Client: My target is a bacterial MbtH-like domain-containing protein: MYSEEANETQRYKVVINHEEQYSIWPEERENALGWKDAGFSGNKQACLDHIEKTWTDMRPLSLRKKMKAQTSERSIQ

The starting design is an 84-residue minibinder: MFYEVLRLLKENQGASVKDAIKLLKKLISIVENDENRYSMDYITLAEVLKDSLDQVEKYNSQDYVDVHLMMLIIQTELIIEKNQ

Predicted starting complex, target first:
Amino acid sequence: MYSEEANETQRYKVVINHEEQYSIWPEERENALGWKDAGFSGNKQACLDHIEKTWTDMRPLSLRKKMKAQTSERSIQ
Amino acid sequence: MFYEVLRLLKENQGASVKDAIKLLKKLISIVENDENRYSMDYITLAEVLKDSLDQVEKYNSQDYVDVHLMMLIIQTELIIEKNQ
Repeated sequence: MYSEEANETQRYKVVINHEEQYSIWPEERENALGWKDAGFSGNKQACLDHIEKTWTDMRPLSLRKKMKAQTSERSIQ
Repeated sequence: MFYEVLRLLKENQGASVKDAIKLLKKLISIVENDENRYSMDYITLAEVLKDSLDQVEKYNSQDYVDVHLMMLIIQTELIIEKNQ
């Protein structure tokens, strides 16, 4: 029996924070405080590919909310 | 400018908390002094770098350095790819 990559490839998981920012993390390592599992795992490249497809607006959520509030309120009222 | 930021981030993976703080401050200066500093990609990267610096300083944790440097690398690579 020969398994070429299962034991030699570090597995990662995609993690997300409260600002909707993404990172990768070793699957077996406990998450840093404030970061949670985003529901995808695999080798490093697979996680990066998933993020590329998912994280299309890279502005932090707080910045996006500030810009939305400025657009939604009329400055002259 | 994004290639320089990416290079510095990759060269400093595994940095101590103290060295990561120095790196993040340097990167903020690079981004905010660039001639294109008013584009949304530059503004976004500067805000993300400042947030990462604040989080690393507040929690003083290797976990925060590791997760934030990786996030910044990913974000910078995505910006580069979108500009091709």

Where do they meet?

Consultant: The binder's fourth helix lies across a largely hydrophobic target surface that includes Trp25, Trp35, Trp55 and the strand around Ser23. Its third helix meets target Arg59 and Pro60. All structures and outcomes here are computed predictions, plausible but unconfirmed by measurement. Each trial is compared with the reference, the best design so far.

Client: What does M71F+I74A do?

Consultant: Predicted binding is far weaker. On the fourth helix, Met71 nestles among target Gln21, Tyr22, Trp35 and Trp55, and Ile74 against target Ser23, Leu48, Ile51 and Trp55. The variant cannot be placed reliably. A rigid ring may crowd one site while alanine underfills the other.

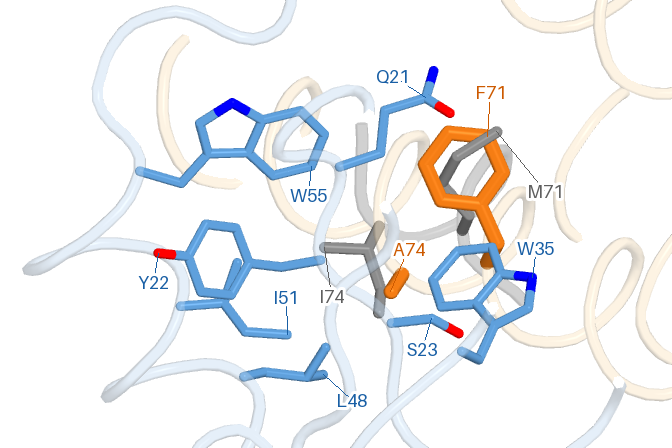
M71F+I74A near target Trp35, Leu48 and Trp55, with old side chains gray, new ones orange and target residues blue. Throughout, dashed lines are the polar contacts of just the one model drawn; the description keeps to bonds found in a majority of the models.

Client: And V48S+K82R?

Consultant: Computed binding goes up sharply, making this the reference. On the third helix, Ser48 trades valine's contact with target Pro60 for a hydrogen bond to target Gln21. At the fourth helix's end, lysine bonds to the backbone of target Thr56, while arginine also reaches that of Glu52 and Trp55. Binder Gln75 gains a bond to the target's Met58 backbone. Either replacement could be responsible.

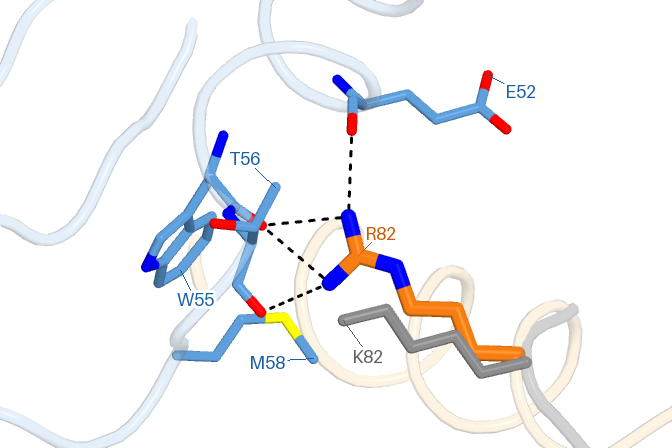
K82R beside target Glu52, Trp55, Thr56 and Met58.

Client: What about S48T+I79T+R82A?

Consultant: Predicted binding is weaker. Thr48 still bonds to target Gln21, and position 79 still only grazes target Met58. Ala82 loses arginine's hydrogen bonds, and the binder's Gln75 bond disappears too, so the cause is unresolved.

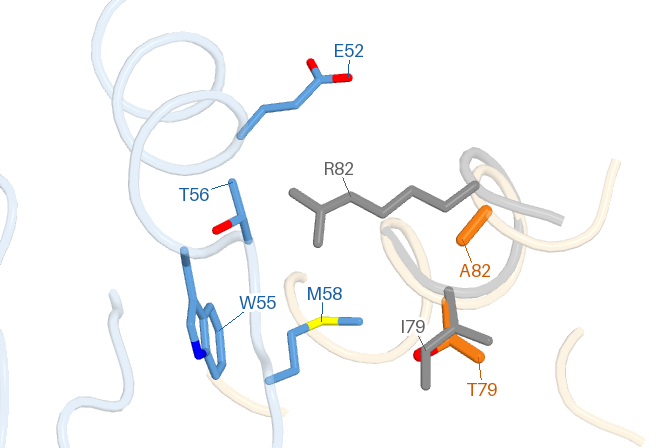
R82A+I79T near target Glu52, Thr56 and Met58.

Client: How does S48Q+M70W+R82H fare?

Consultant: Computed binding drops steeply. Gln48 rests on target Pro60 instead of bonding to Gln21, perhaps being too long. Trp70 keeps methionine's contact with target Ile24 and adds Lys44, but the binder's hydrogen bonds from positions 82 and 75 vanish.

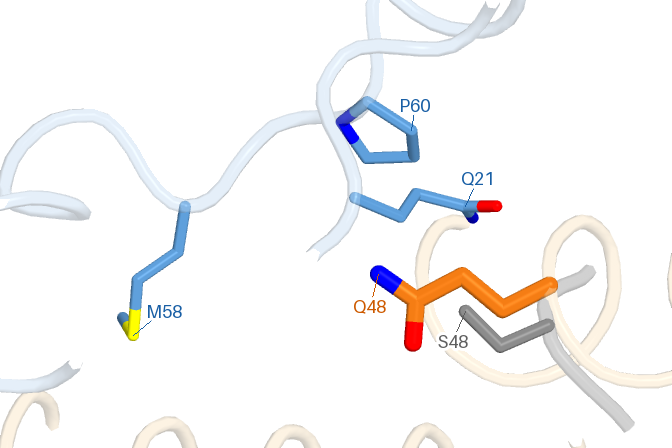
S48Q with target Gln21, Met58 and Pro60.

Client: And D63F+I74W?

Consultant: Predicted binding is much weaker. Phe63, early in the fourth helix, gives up aspartate's salt bridge to target Arg29 and contact with Trp25. Trp74 retains target Leu48 and Ile51 but loses Ser23 and Trp55, suggesting it is too bulky to seat well.

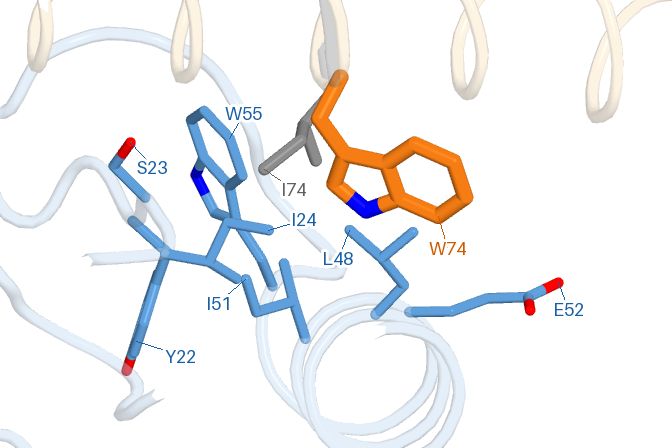
I74W among target Ser23, Leu48, Ile51 and Trp55.

Client: What happens with T44F+D63N?

Consultant: Computed binding falls a long way. On the third helix, Phe44 exchanges target Met58 for Leu63, and binder Gln75 also loses hold of Met58, so the ring may disturb that corner. Asn63 turns the salt bridge with target Arg29 into a hydrogen bond.

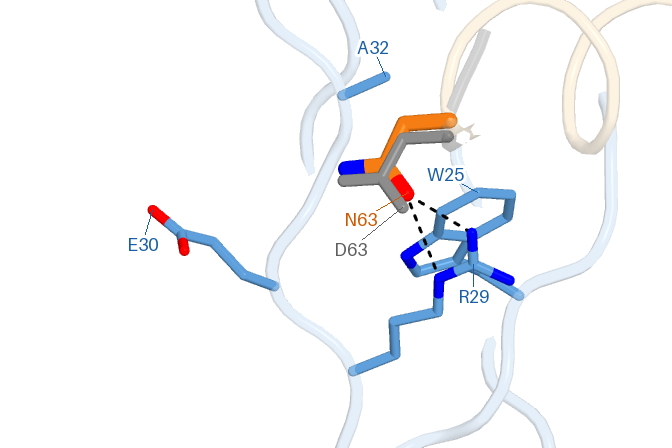
D63N near target Trp25, Arg29 and Ala32.

Client: And S48T+L78H?

Consultant: Predicted binding is far weaker. Here Thr48 misses the bond to target Gln21, and the binder's Gln75 bond goes. His78 touches target Glu52 and Met58 as leucine does, but a polar ring probably suits the methionine less.

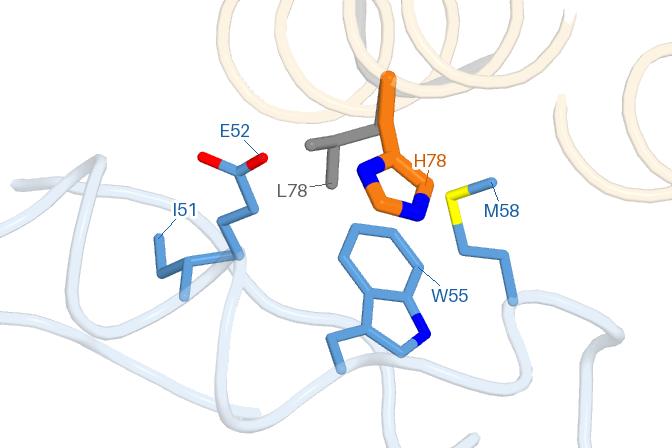
L78H beside target Glu52, Trp55 and Met58.

Client: What does D51I do alone?

Consultant: Predicted binding is stronger, and this becomes the reference. The third helix's Asp51 sits near target Glu19, another negative charge. Isoleucine lies against target Glu19 and Pro60, likely replacing repulsion with nonpolar contact.

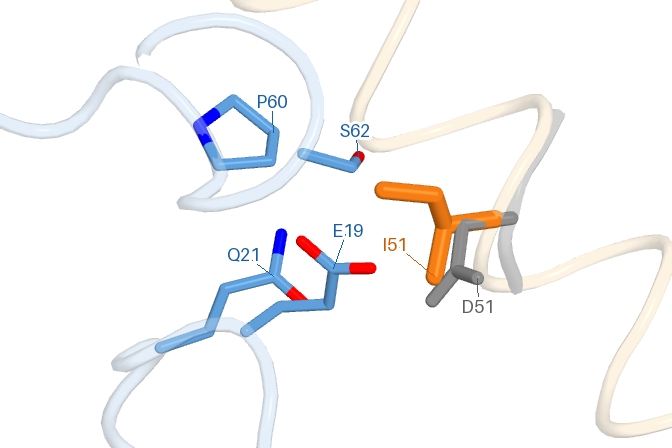
D51I near target Glu19 and Pro60.

Client: How about M40E+Q62E+V67A?

Consultant: Computed binding goes down. On the third helix, Glu40 gains a salt bridge to target Arg59 but loses target Met67. Binder position 62 has no lasting contact either way. Ala67 keeps valine's partners, target Ser23, Trp25 and Trp35, but may fill the space between the rings less well.

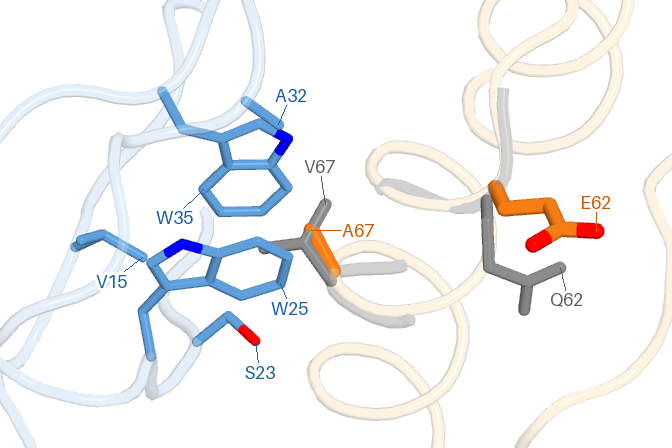
V67A+Q62E with target Ser23, Trp25 and Trp35.

Client: And E81K?

Consultant: Predicted binding is essentially unchanged, so the reference stays. Lysine turns a like-charge encounter with target Glu52 into a salt bridge. Water may screen this pairing near the helix end.

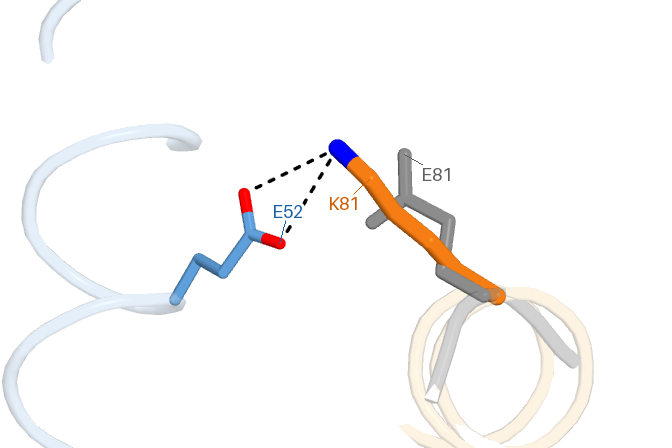
E81K beside target Glu52.

Client: What about D66N+I79L?

Consultant: Computed binding holds about level. Asn66 stays against target Trp25 without aspartate's salt bridge to Arg29, while Leu79 meets target Met58 more fully. The effects may be small or may cancel.

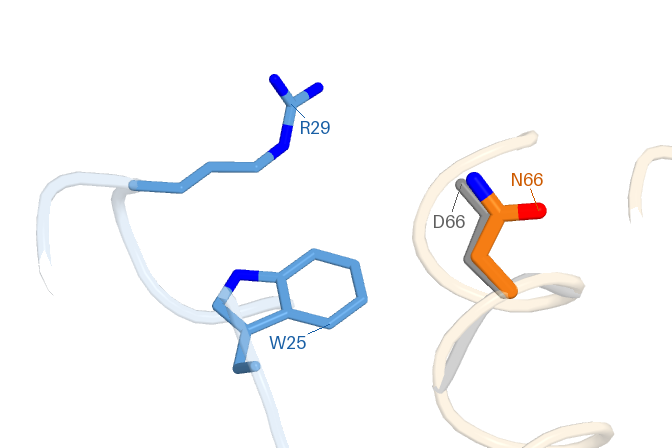
D66N with target Trp25 and Arg29.

Client: And D63I+Y64V+E81K?

Consultant: Computed binding goes up, and all three enter the reference. Ile63 forgoes the salt bridge and lies on target Trp25, Glu30 and Ala32. Val64 only brushes target Ala32 and Leu33, losing tyrosine's hydrogen bond to the Leu33 backbone. Nearby, binder Val67 gains target Ala32, and binder His68 bonds to target Trp35. Lys81 pairs with target Glu52, but is neutral in effect alone, so the gain plausibly comes from resettling around positions 63 and 64.

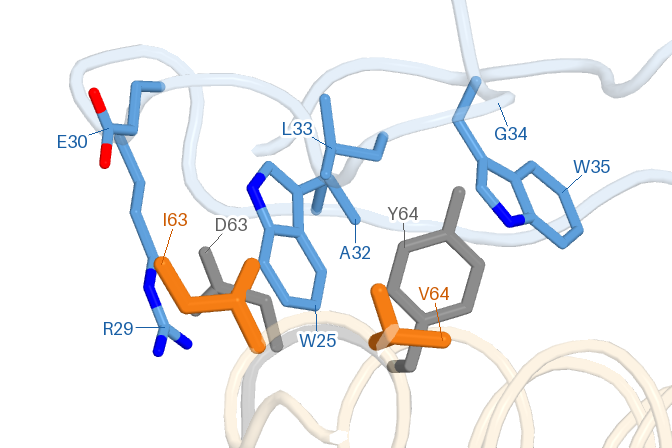
D63I+Y64V near target Trp25, Ala32, Leu33 and Trp35.

Client: What does D66V do?

Consultant: Predicted binding hardly moves. Valine keeps the contact with target Trp25 and drops the salt bridge to Arg29, which therefore looks dispensable.

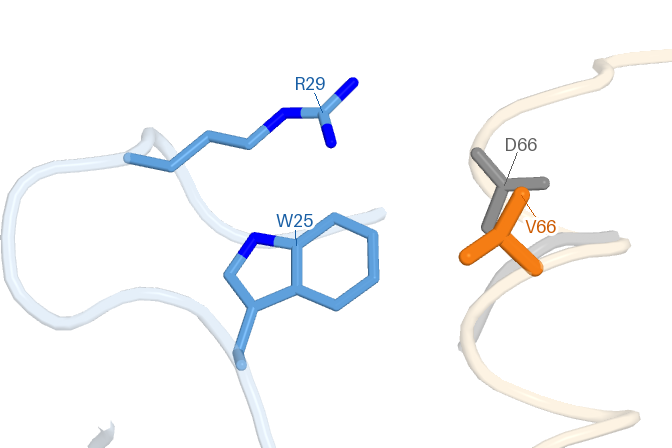
D66V beside target Trp25 and Arg29.

Client: And M40R+D66A+R82G?

Consultant: Computed binding stays about the same. Arg40 lets go of target Arg59 and Met67, Ala66 keeps only target Trp25, and Gly82 loses arginine's hydrogen bonds. The contacts do not explain why this costs so little.

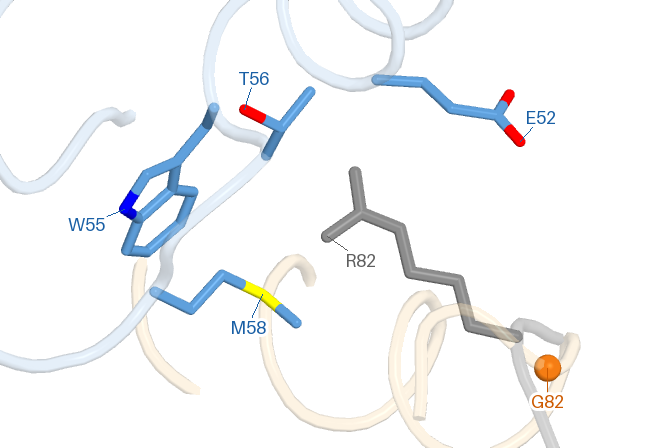
R82G near target Glu52, Trp55 and Thr56.

Client: How does M71I+I79W fare?

Consultant: Predicted binding is much weaker. Ile71 loses target Tyr22 and the backbone hydrogen bond with Ser23, and the bonds from binder Val67 and Gln75 go too. Trp79 presses more closely on target Met58. Branched isoleucine may fit poorly where flexible methionine threads in, although the tryptophan could contribute.

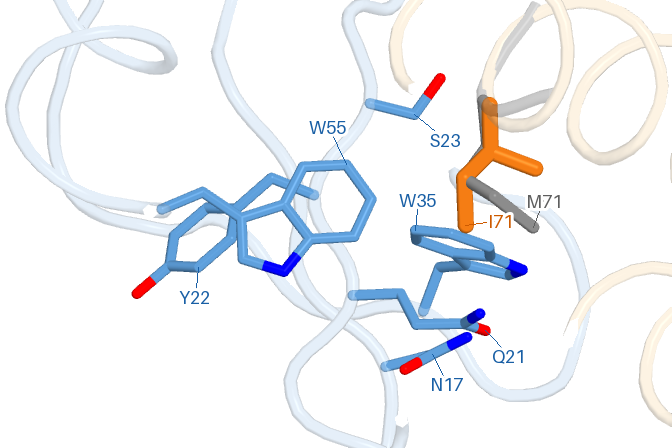
M71I among target Tyr22, Ser23, Trp35 and Trp55.

Client: And V64I?

Consultant: There is no clear change in computed binding. The larger side chain makes fuller contact with target Leu33, apparently too small an addition to matter.

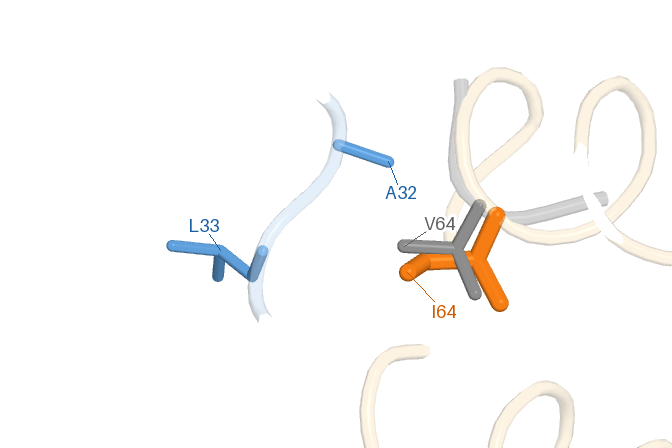
V64I beside target Ala32 and Leu33.

Client: What about Y59H+I63D?

Consultant: Predicted binding is about equal. His59, on the third helix, touches target Leu33 as tyrosine does. Asp63 regains the salt bridge to target Arg29 while binder Asp66 loses its own, so isoleucine seems inessential here.

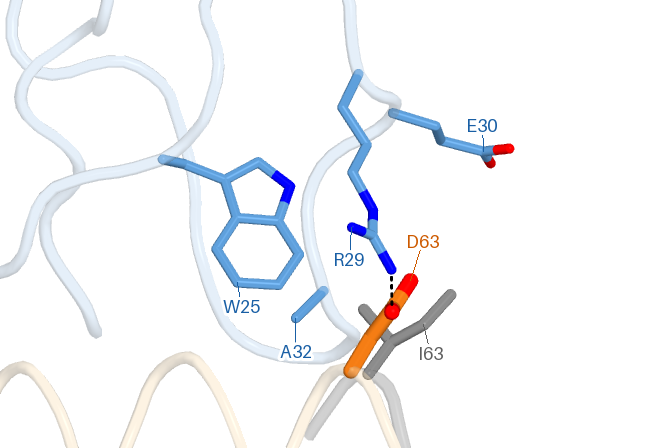
I63D with target Trp25, Arg29, Glu30 and Ala32.

Client: And R82V?

Consultant: Computed binding is again level, although valine makes none of arginine's bonds to the backbone of target Glu52, Trp55 and Thr56. Binder Ile79 gains contact with target Met58, which may compensate. This hints that Ser48 matters more in V48S+K82R, though no trial isolates it.

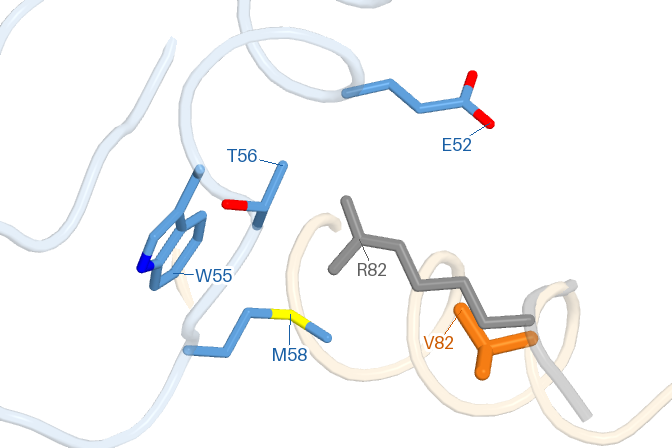
R82V near target Glu52, Trp55, Thr56 and Met58.

Client: Which design ranks highest overall?

Consultant: The one carrying V48S+D51I+D63I+Y64V+E81K+K82R, with far stronger predicted binding than the start: MFYEVLRLLKENQGASVKDAIKLLKKLISIVENDENRYSMDYITLAESLKISLDQVEKYNSQIVVDVHLMMLIIQTELIIKRNQ

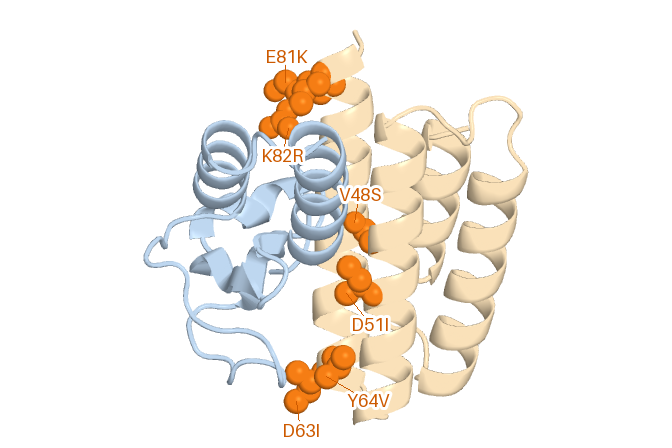
The final complex, with the target pale blue, the binder pale orange and side chains that differ from the start as orange spheres.

Client: So what does this target want from a binder?

Consultant: The predictions favor a fourth helix with snug hydrophobic side chains: Val67 against target Trp25 and Trp35, Met71 between target Trp35 and Trp55, Ile74 on target Leu48 and Ile51, and Leu78 on target Met58. Variants that shrink, enlarge or reshape these fare worse, though always alongside other replacements.

They also favor small, polar Ser48 facing target Gln21, Gln75 bonded to the target's Met58 backbone, and nonpolar isoleucine at binder position 51. Valine or isoleucine serves at 64, while 63, 66, 81 and 82 tolerate varied chemistry. Avoid a negative charge beside target Glu19, be wary of rings at binder positions 44, 71, 74 and 78, and do not count on an extra salt bridge at the rim to raise predicted binding.